The target is a Nonomuraea protein of the peptidase inhibitor family I36, possibly a single domain of it. The site lies across a set of strands and nearby loops, where aromatic side chains sit among acidic and basic ones. The binder is a nanobody, and each chain is numbered sequentially.

Target sequence: MNLSRSTAVALAAIAMTGPLLSTAGPAAARSASAWNCTSLSGSSDSTSDKGGRDVWAECHKGNEWVRAYFRAYKETLELEDHHGSDPNSVVAYLTVAGVGTARFEGAGLRDRSYDEGKAVSVKVCTSDSSTKVCHTQGGGRT

Starting nanobody: DVQLQESGGGLVQAGGSLRLSCAASGSFLSMTEVGWWRQAPGKEREFVARIFRKDLIQLADSVKGRFTISIDSAENTLALQMNRLKPEDTAVYYCFAYKGTSYWGQGTQVTVSS

Predicted starting complex, target first:
Amino acid sequence: MNLSRSTAVALAAIAMTGPLLSTAGPAAARSASAWNCTSLSGSSDSTSDKGGRDVWAECHKGNEWVRAYFRAYKETLELEDHHGSDPNSVVAYLTVAGVGTARFEGAGLRDRSYDEGKAVSVKVCTSDSSTKVCHTQGGGRT
Amino acid sequence: DVQLQESGGGLVQAGGSLRLSCAASGSFLSMTEVGWWRQAPGKEREFVARIFRKDLIQLADSVKGRFTISIDSAENTLALQMNRLKPEDTAVYYCFAYKGTSYWGQGTQVTVSS
């Protein structure tokens, strides 16, 4: 056995003992491009349908955005798709208490007829793909 | 086509105030929404304040109670009054208007020193 091989152990013992730097906080680890679905989503009394309430679910990432907007007046649902970096369509769900949930795909305006005084929520999804982000907003009323 | 131009940015001490103004070549009252967004270095553009449906004011949580948004219809300008400014309010502020199409200004720099 060569004793010079044993001196290689001393090299390993003195080698750089640099700490394992956890970079668990670089700017790249914080997704600056995460969707925000809370700041702009909301509900409000209708100005045109006494007793009704409008509700909208809205998500944005930078200057790209999607919205599903229920208006109590004439009971319309408007879908907006300004997510031009994703070829997949915006998806929305309209839920009316006592009626159920309807699914809509793609930008556009839709009309539906409901009895007055029903609670309404809307859900918007950024696309119909597996990478979608969704948000549900309540507080609407027919 | 609508052109937007911001003014009123600058350097201010923490706790100070600034008023941003945005002039438009078209009527702000004809827009379905108008507002202010901002972008800090290394971050995505983020929402600050808007007037939605002509009657609803929304503010980001981080600026509620400090910022006020308004339209001067006689001058056709959109204003953002910024009070009790903090270093984290440092950003380029963009005027925004929407009616079927989005319109953006070129931005005005706001820098809040501690």

All structures and effects described here are computed predictions for the interface, not measurements. Each round is compared with the parent sequence, the best design up to that point. Changed residues always belong to the binder, and the partners they contact belong to the target.

Round 1 introduces p.Arg50Ser + p.Tyr98Glu, and predicted affinity decreases sharply. In the parent, Arg50 of CDR2 packs against target Leu40 and forms a salt bridge with Glu58, while Tyr98 of CDR3 lies against Trp65 and hydrogen-bonds to Glu80 and His82. The variant has no reliable pose. Serine cannot supply the charge, nor glutamate the ring, and either loss could matter.

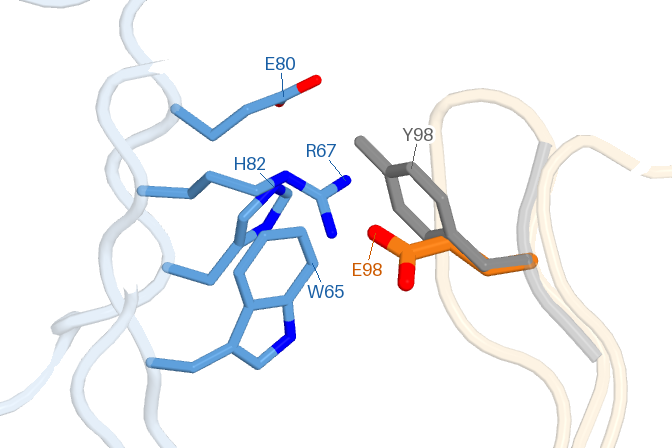
The p.Tyr98Glu change is overlaid on the parent pose near Trp65, Glu80 and His82, with the old side chain gray, the new one orange and target residues blue. Here and below, any dashes link polar atoms that lie close in one sampled model; the text counts only contacts that most of the models share.

With p.Glu33Val + p.Arg53Tyr in round 2, the modelled interaction gets much weaker. The parent's Glu33, in CDR1, pairs with target Arg67. Its Arg53, in CDR2, pairs with Asp54, hydrogen-bonds to Ser44 and rests on Tyr69. Both charges are removed, and no dependable placement emerges to show which matters more.

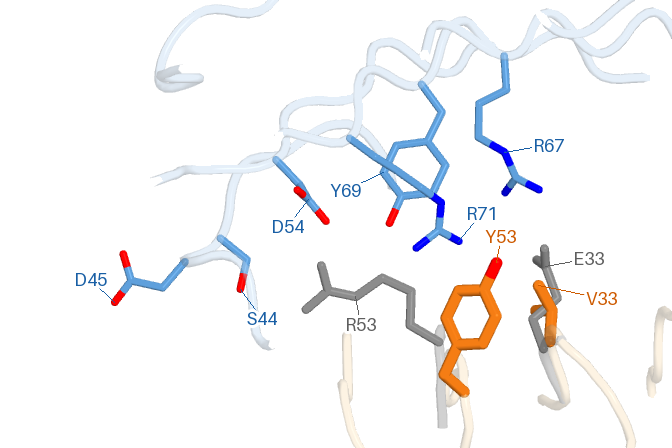
The changes p.Glu33Val + p.Arg53Tyr are overlaid on the parent pose near target Asp54, Arg67 and Tyr69.

In round 3, p.Asp55Ser + p.Tyr98Asp is computed to be unfavorable. Asp55 of CDR2 only grazes target Thr47, and serine makes no lasting contact. Asp98 still touches Trp65 but loses the tyrosine's hydrogen bonds and puts a negative charge beside Glu80, a plausible source of repulsion.

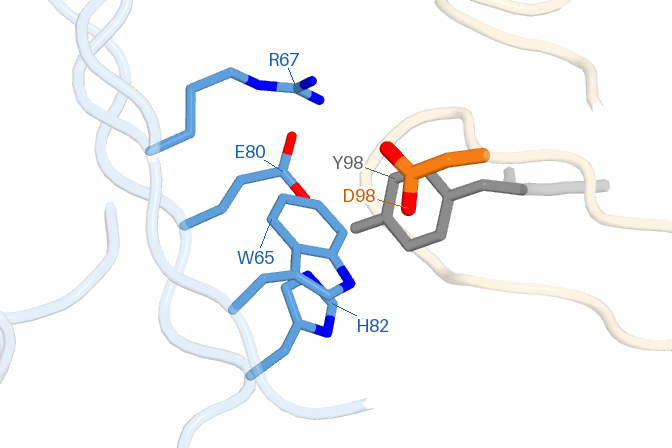
The p.Tyr98Asp change is shown with target Trp65, Glu80 and His82.

Round 4 tests p.Phe52Tyr + p.Tyr98Pro, and predicted binding is weaker. Phe52 of CDR2 nestles against target Trp56, Arg67 and Tyr69. Tyrosine gains a hydrogen bond to Glu80 but leaves Trp56, and Pro98 retains only Trp65. The binder shifts, moving its Arg53 from target Asp54 to Glu78.

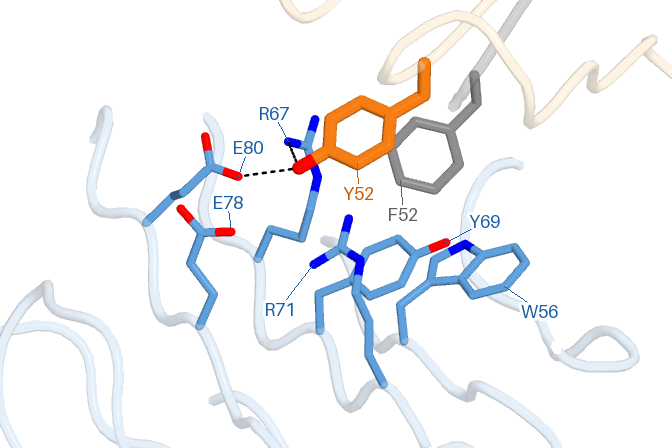
The p.Phe52Tyr change is shown among target Trp56, Arg67, Tyr69 and Glu80.

For p.Glu33Asp + p.Arg53Pro in round 5, predicted affinity is essentially unchanged, and the parent stays. Asp33 preserves the salt bridge to target Arg67 without crowding the like-charged Glu58. Pro53 trades the arginine's polar contacts for packing on Trp56 and Tyr69, suggesting that a positive charge is dispensable here.

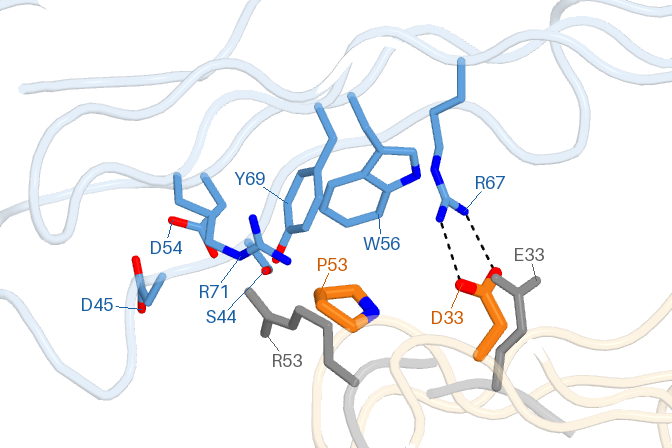
The changes p.Glu33Asp + p.Arg53Pro are shown with target Trp56, Arg67 and Tyr69.

Round 6 brings p.Arg53Gln + p.Tyr98Ala, which is computed to be strongly unfavorable. Gln53 hydrogen-bonds to target Tyr69 in place of Ser44 and has no salt bridge. Ala98 holds no steady contact, probably being too short to reach the patch that tyrosine covers.

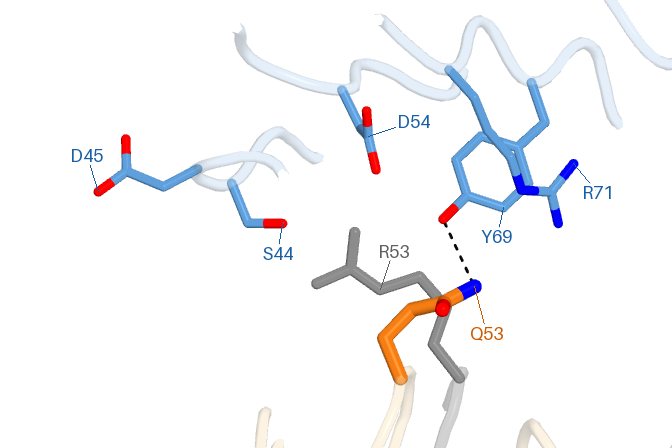
The p.Arg53Gln change is shown near target Ser44, Asp54 and Tyr69.

Predicted binding is far weaker with p.Glu33Ile + p.Arg50His in round 7, and the pose is uncertain. The parent's Glu33 and Arg50 complement target Arg67 and Glu58, respectively. Neither isoleucine nor the shorter, mostly neutral histidine is likely to sustain that pairing.

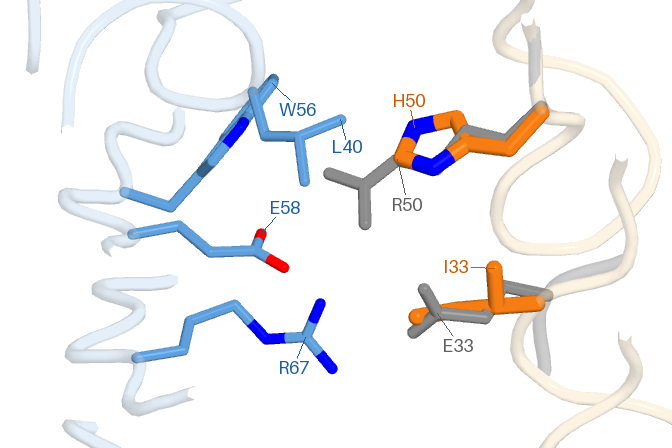
The changes p.Glu33Ile + p.Arg50His are overlaid on the parent pose near target Leu40, Glu58 and Arg67.

In round 8, p.Phe52Gly + p.Tyr98Trp greatly weakens the modelled interaction. Glycine removes the ring that fits against target Trp56, Arg67 and Tyr69, while tryptophan adds bulk and lacks the tyrosine hydroxyl. With no trustworthy pose, the cause remains open.

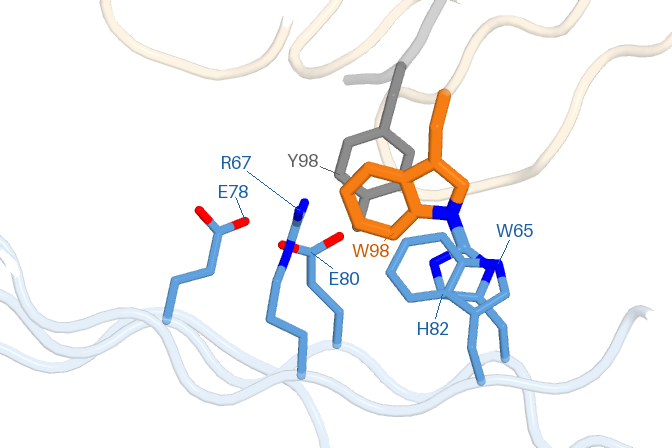
The p.Tyr98Trp change is shown with target Trp65, Glu80 and His82.

Round 9 combines p.Phe52Tyr + p.Arg53His, and predicted affinity decreases steeply. Tyr52 again bonds to target Glu80, now losing both Trp56 and Arg67. His53 touches only Arg71, giving up Ser44, Asp54 and Tyr69. In the shifted pose, binder Tyr98 also slips off Trp65.

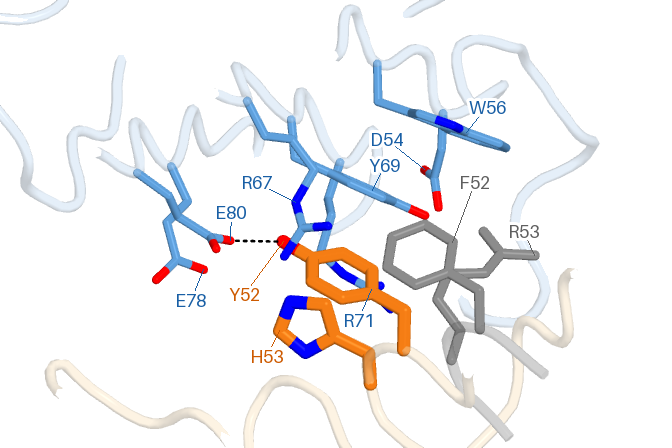
The changes p.Phe52Tyr + p.Arg53His are shown near target Trp56, Tyr69, Arg71 and Glu80.

The pair p.Arg50Tyr + p.Asp55Gly, in round 10, is computed to be highly unfavorable. No convincing pose forms. Since Asp55 hardly engages the target in this parent, loss of the Arg50 salt bridge to target Glu58 is the likelier cause, though glycine may also loosen the loop.

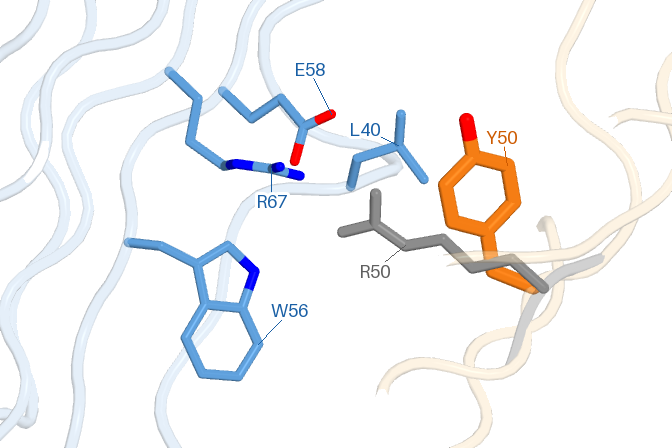
The p.Arg50Tyr change is overlaid on the parent pose near target Leu40, Glu58 and Arg67.

With p.Arg53Tyr + p.Ile57Val in round 11, predicted affinity increases greatly. Tyr53 gives up target Ser44 and Asp54, packs against Tyr69 and Arg71, and hydrogen-bonds to Glu78. An aromatic ring with a polar tip suits such neighbors. As the pose shifts, binder Asp55 bonds to target Thr47 and Ser48, and binder Leu56 reaches Ser44. Position 57, also in CDR2, makes no steady contact before or after, though an indirect role is possible. The contrast with round 2 suggests that Val33 was the liability there. This variant becomes the parent sequence.

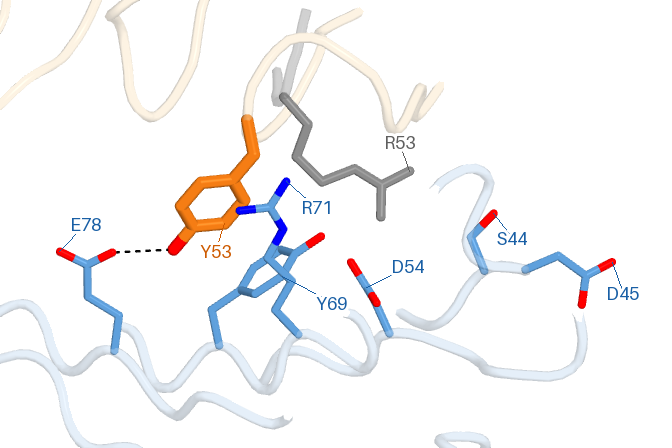
The p.Arg53Tyr change is shown with target Tyr69, Arg71 and Glu78.

Round 12 applies p.Tyr53Pro + p.Tyr98Phe to the new parent, and predicted binding is much weaker. The pose cannot be assigned reliably. Both hydroxyls are gone, so these side chains can no longer hydrogen-bond to target Glu78, Glu80 or His82.

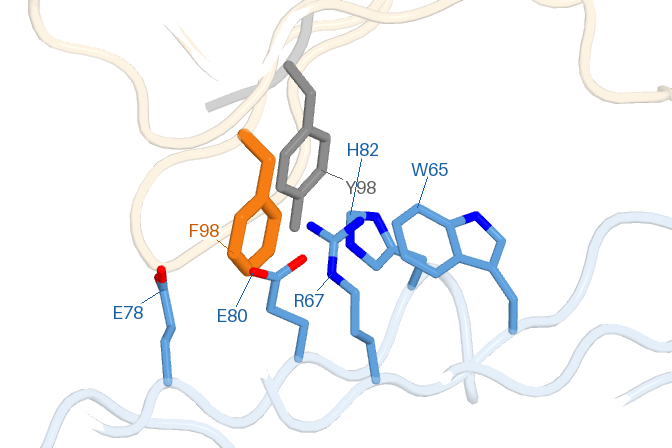
The p.Tyr98Phe change is shown near target Trp65, Glu80 and His82.

In round 13, p.Phe52Tyr + p.Asp55Thr makes the modelled interaction far weaker. Thr55 merely brushes target Thr47, losing the aspartate's hydrogen bonds. Tyr52 once more gains Glu80 and leaves Trp56 in a shifted pose. This recurring pattern suggests that its hydroxyl draws the loop out of position, although the change is never tested alone.

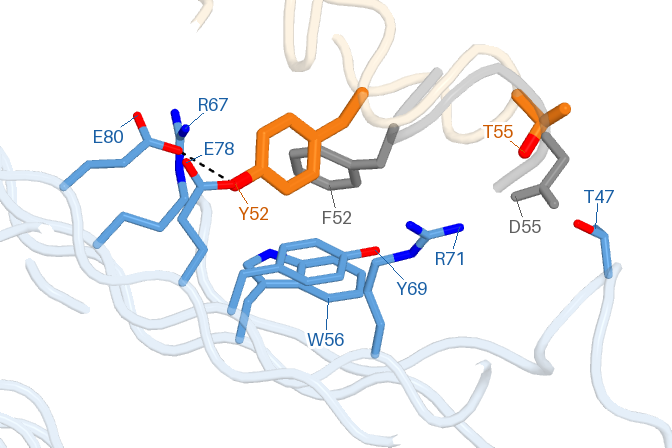
The changes p.Phe52Tyr + p.Asp55Thr are shown with target Thr47, Trp56 and Glu80.

Round 14 pairs p.Tyr53Gln + p.Gly100Glu, and predicted affinity decreases markedly. Gln53 keeps target Tyr69 but loses Arg71 and Glu78. In CDR3, Gly100 only skims His82, and glutamate finds no stable partner. The binder moves, and its Asp55 lets go of Thr47 and Ser48.

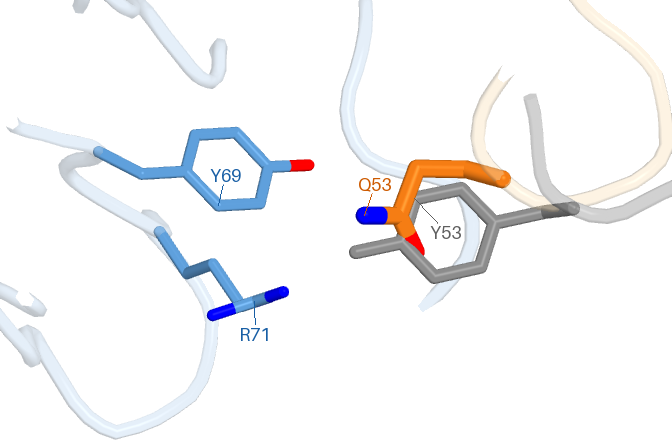
The p.Tyr53Gln change is shown near target Tyr69 and Arg71, with the parent overlaid on the new pose.

For p.Tyr53Asn + p.Leu56Thr in round 15, predicted binding is far weaker. Asn53 hydrogen-bonds to target Tyr69 and Arg71 but misses Glu78, and a small amide seems a poor substitute for the ring. Thr56 in CDR2 retains target Trp56 while losing the leucine's contacts with Ser44 and Asp54.

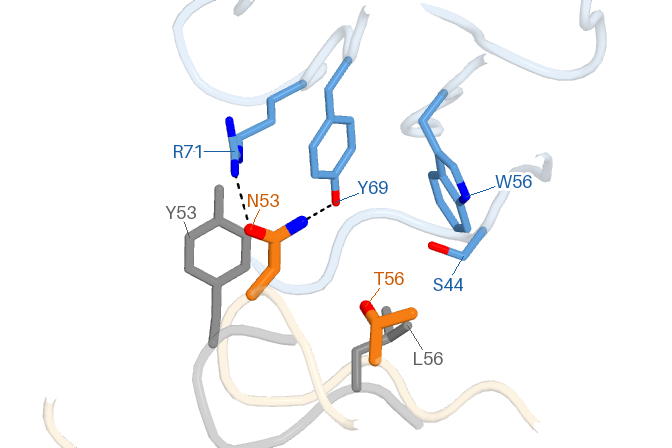
The changes p.Tyr53Asn + p.Leu56Thr are shown near target Trp56, Tyr69 and Arg71, with the parent overlaid on the new pose.

In round 16, p.Phe52Ser + p.Tyr53Trp is computed to be roughly neutral, and the parent is retained. Ser52 loses target Trp56, keeps Tyr69 and hydrogen-bonds to Arg67. Trp53 spreads across Tyr69, Arg71, Glu78 and Leu109, while binder Thr32 takes up a hydrogen bond to Glu78. The larger ring may offset the packing lost next door.

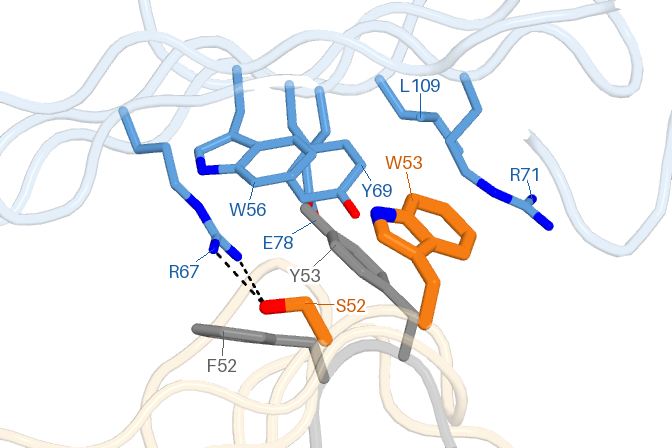
The changes p.Phe52Ser + p.Tyr53Trp are shown with target Arg67, Tyr69, Arg71 and Leu109.

Round 17 introduces p.Asp55Glu + p.Leu56Val, and the modelled interaction gets stronger. Glu55 keeps the hydrogen bonds to target Thr47 and Ser48 and, with its longer reach, adds a salt bridge to Arg71. Val56 retains only target Trp56 as the pose adjusts. The new charge pair is a plausible explanation, but the changes are not separated. Both are carried forward.

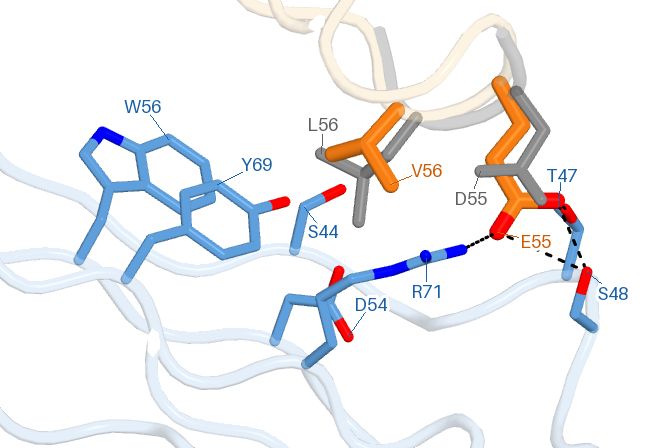
The changes p.Asp55Glu + p.Leu56Val are shown with target Thr47, Ser48, Trp56 and Arg71.

The best design overall carries p.Arg53Tyr + p.Asp55Glu + p.Leu56Val + p.Ile57Val. Its interface is modelled with confidence, and its predicted binding is far stronger than that of the starting nanobody.

Final nanobody: DVQLQESGGGLVQAGGSLRLSCAASGSFLSMTEVGWWRQAPGKEREFVARIFYKEVVQLADSVKGRFTISIDSAENTLALQMNRLKPEDTAVYYCFAYKGTSYWGQGTQVTVSS

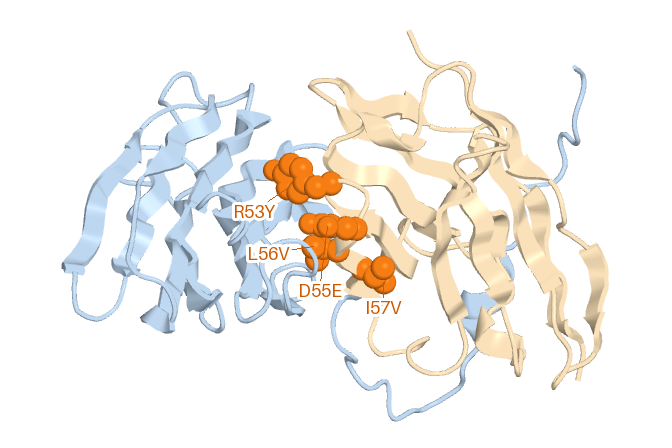
The final complex is shown with the target pale blue, the binder pale orange and the side chains that differ from the start as orange spheres.

The predictions favor a binder that matches this target's mixed charges and covers its aromatic surface. That means an acid at binder position 33 for target Arg67, arginine at 50 for Glu58, and glutamate at 55 for Thr47, Ser48 and Arg71. Position 53 is best served by a large aromatic against Tyr69 and Arg71, with tyrosine also bonding to Glu78. Phenylalanine suits 52, although serine is tolerated beside Trp53, and valine suffices at 56. Tyr98 is favored for Trp65, Glu80 and His82, while binder Trp37, Phe47 and Gln58 hold the target around Leu40.

Because changes always come in pairs, the cautions are inferences. The predictions argue against replacing binder Arg50 or Tyr98, placing a hydrophobic residue at 33 or tyrosine at 52, and putting an amide side chain or histidine at 53.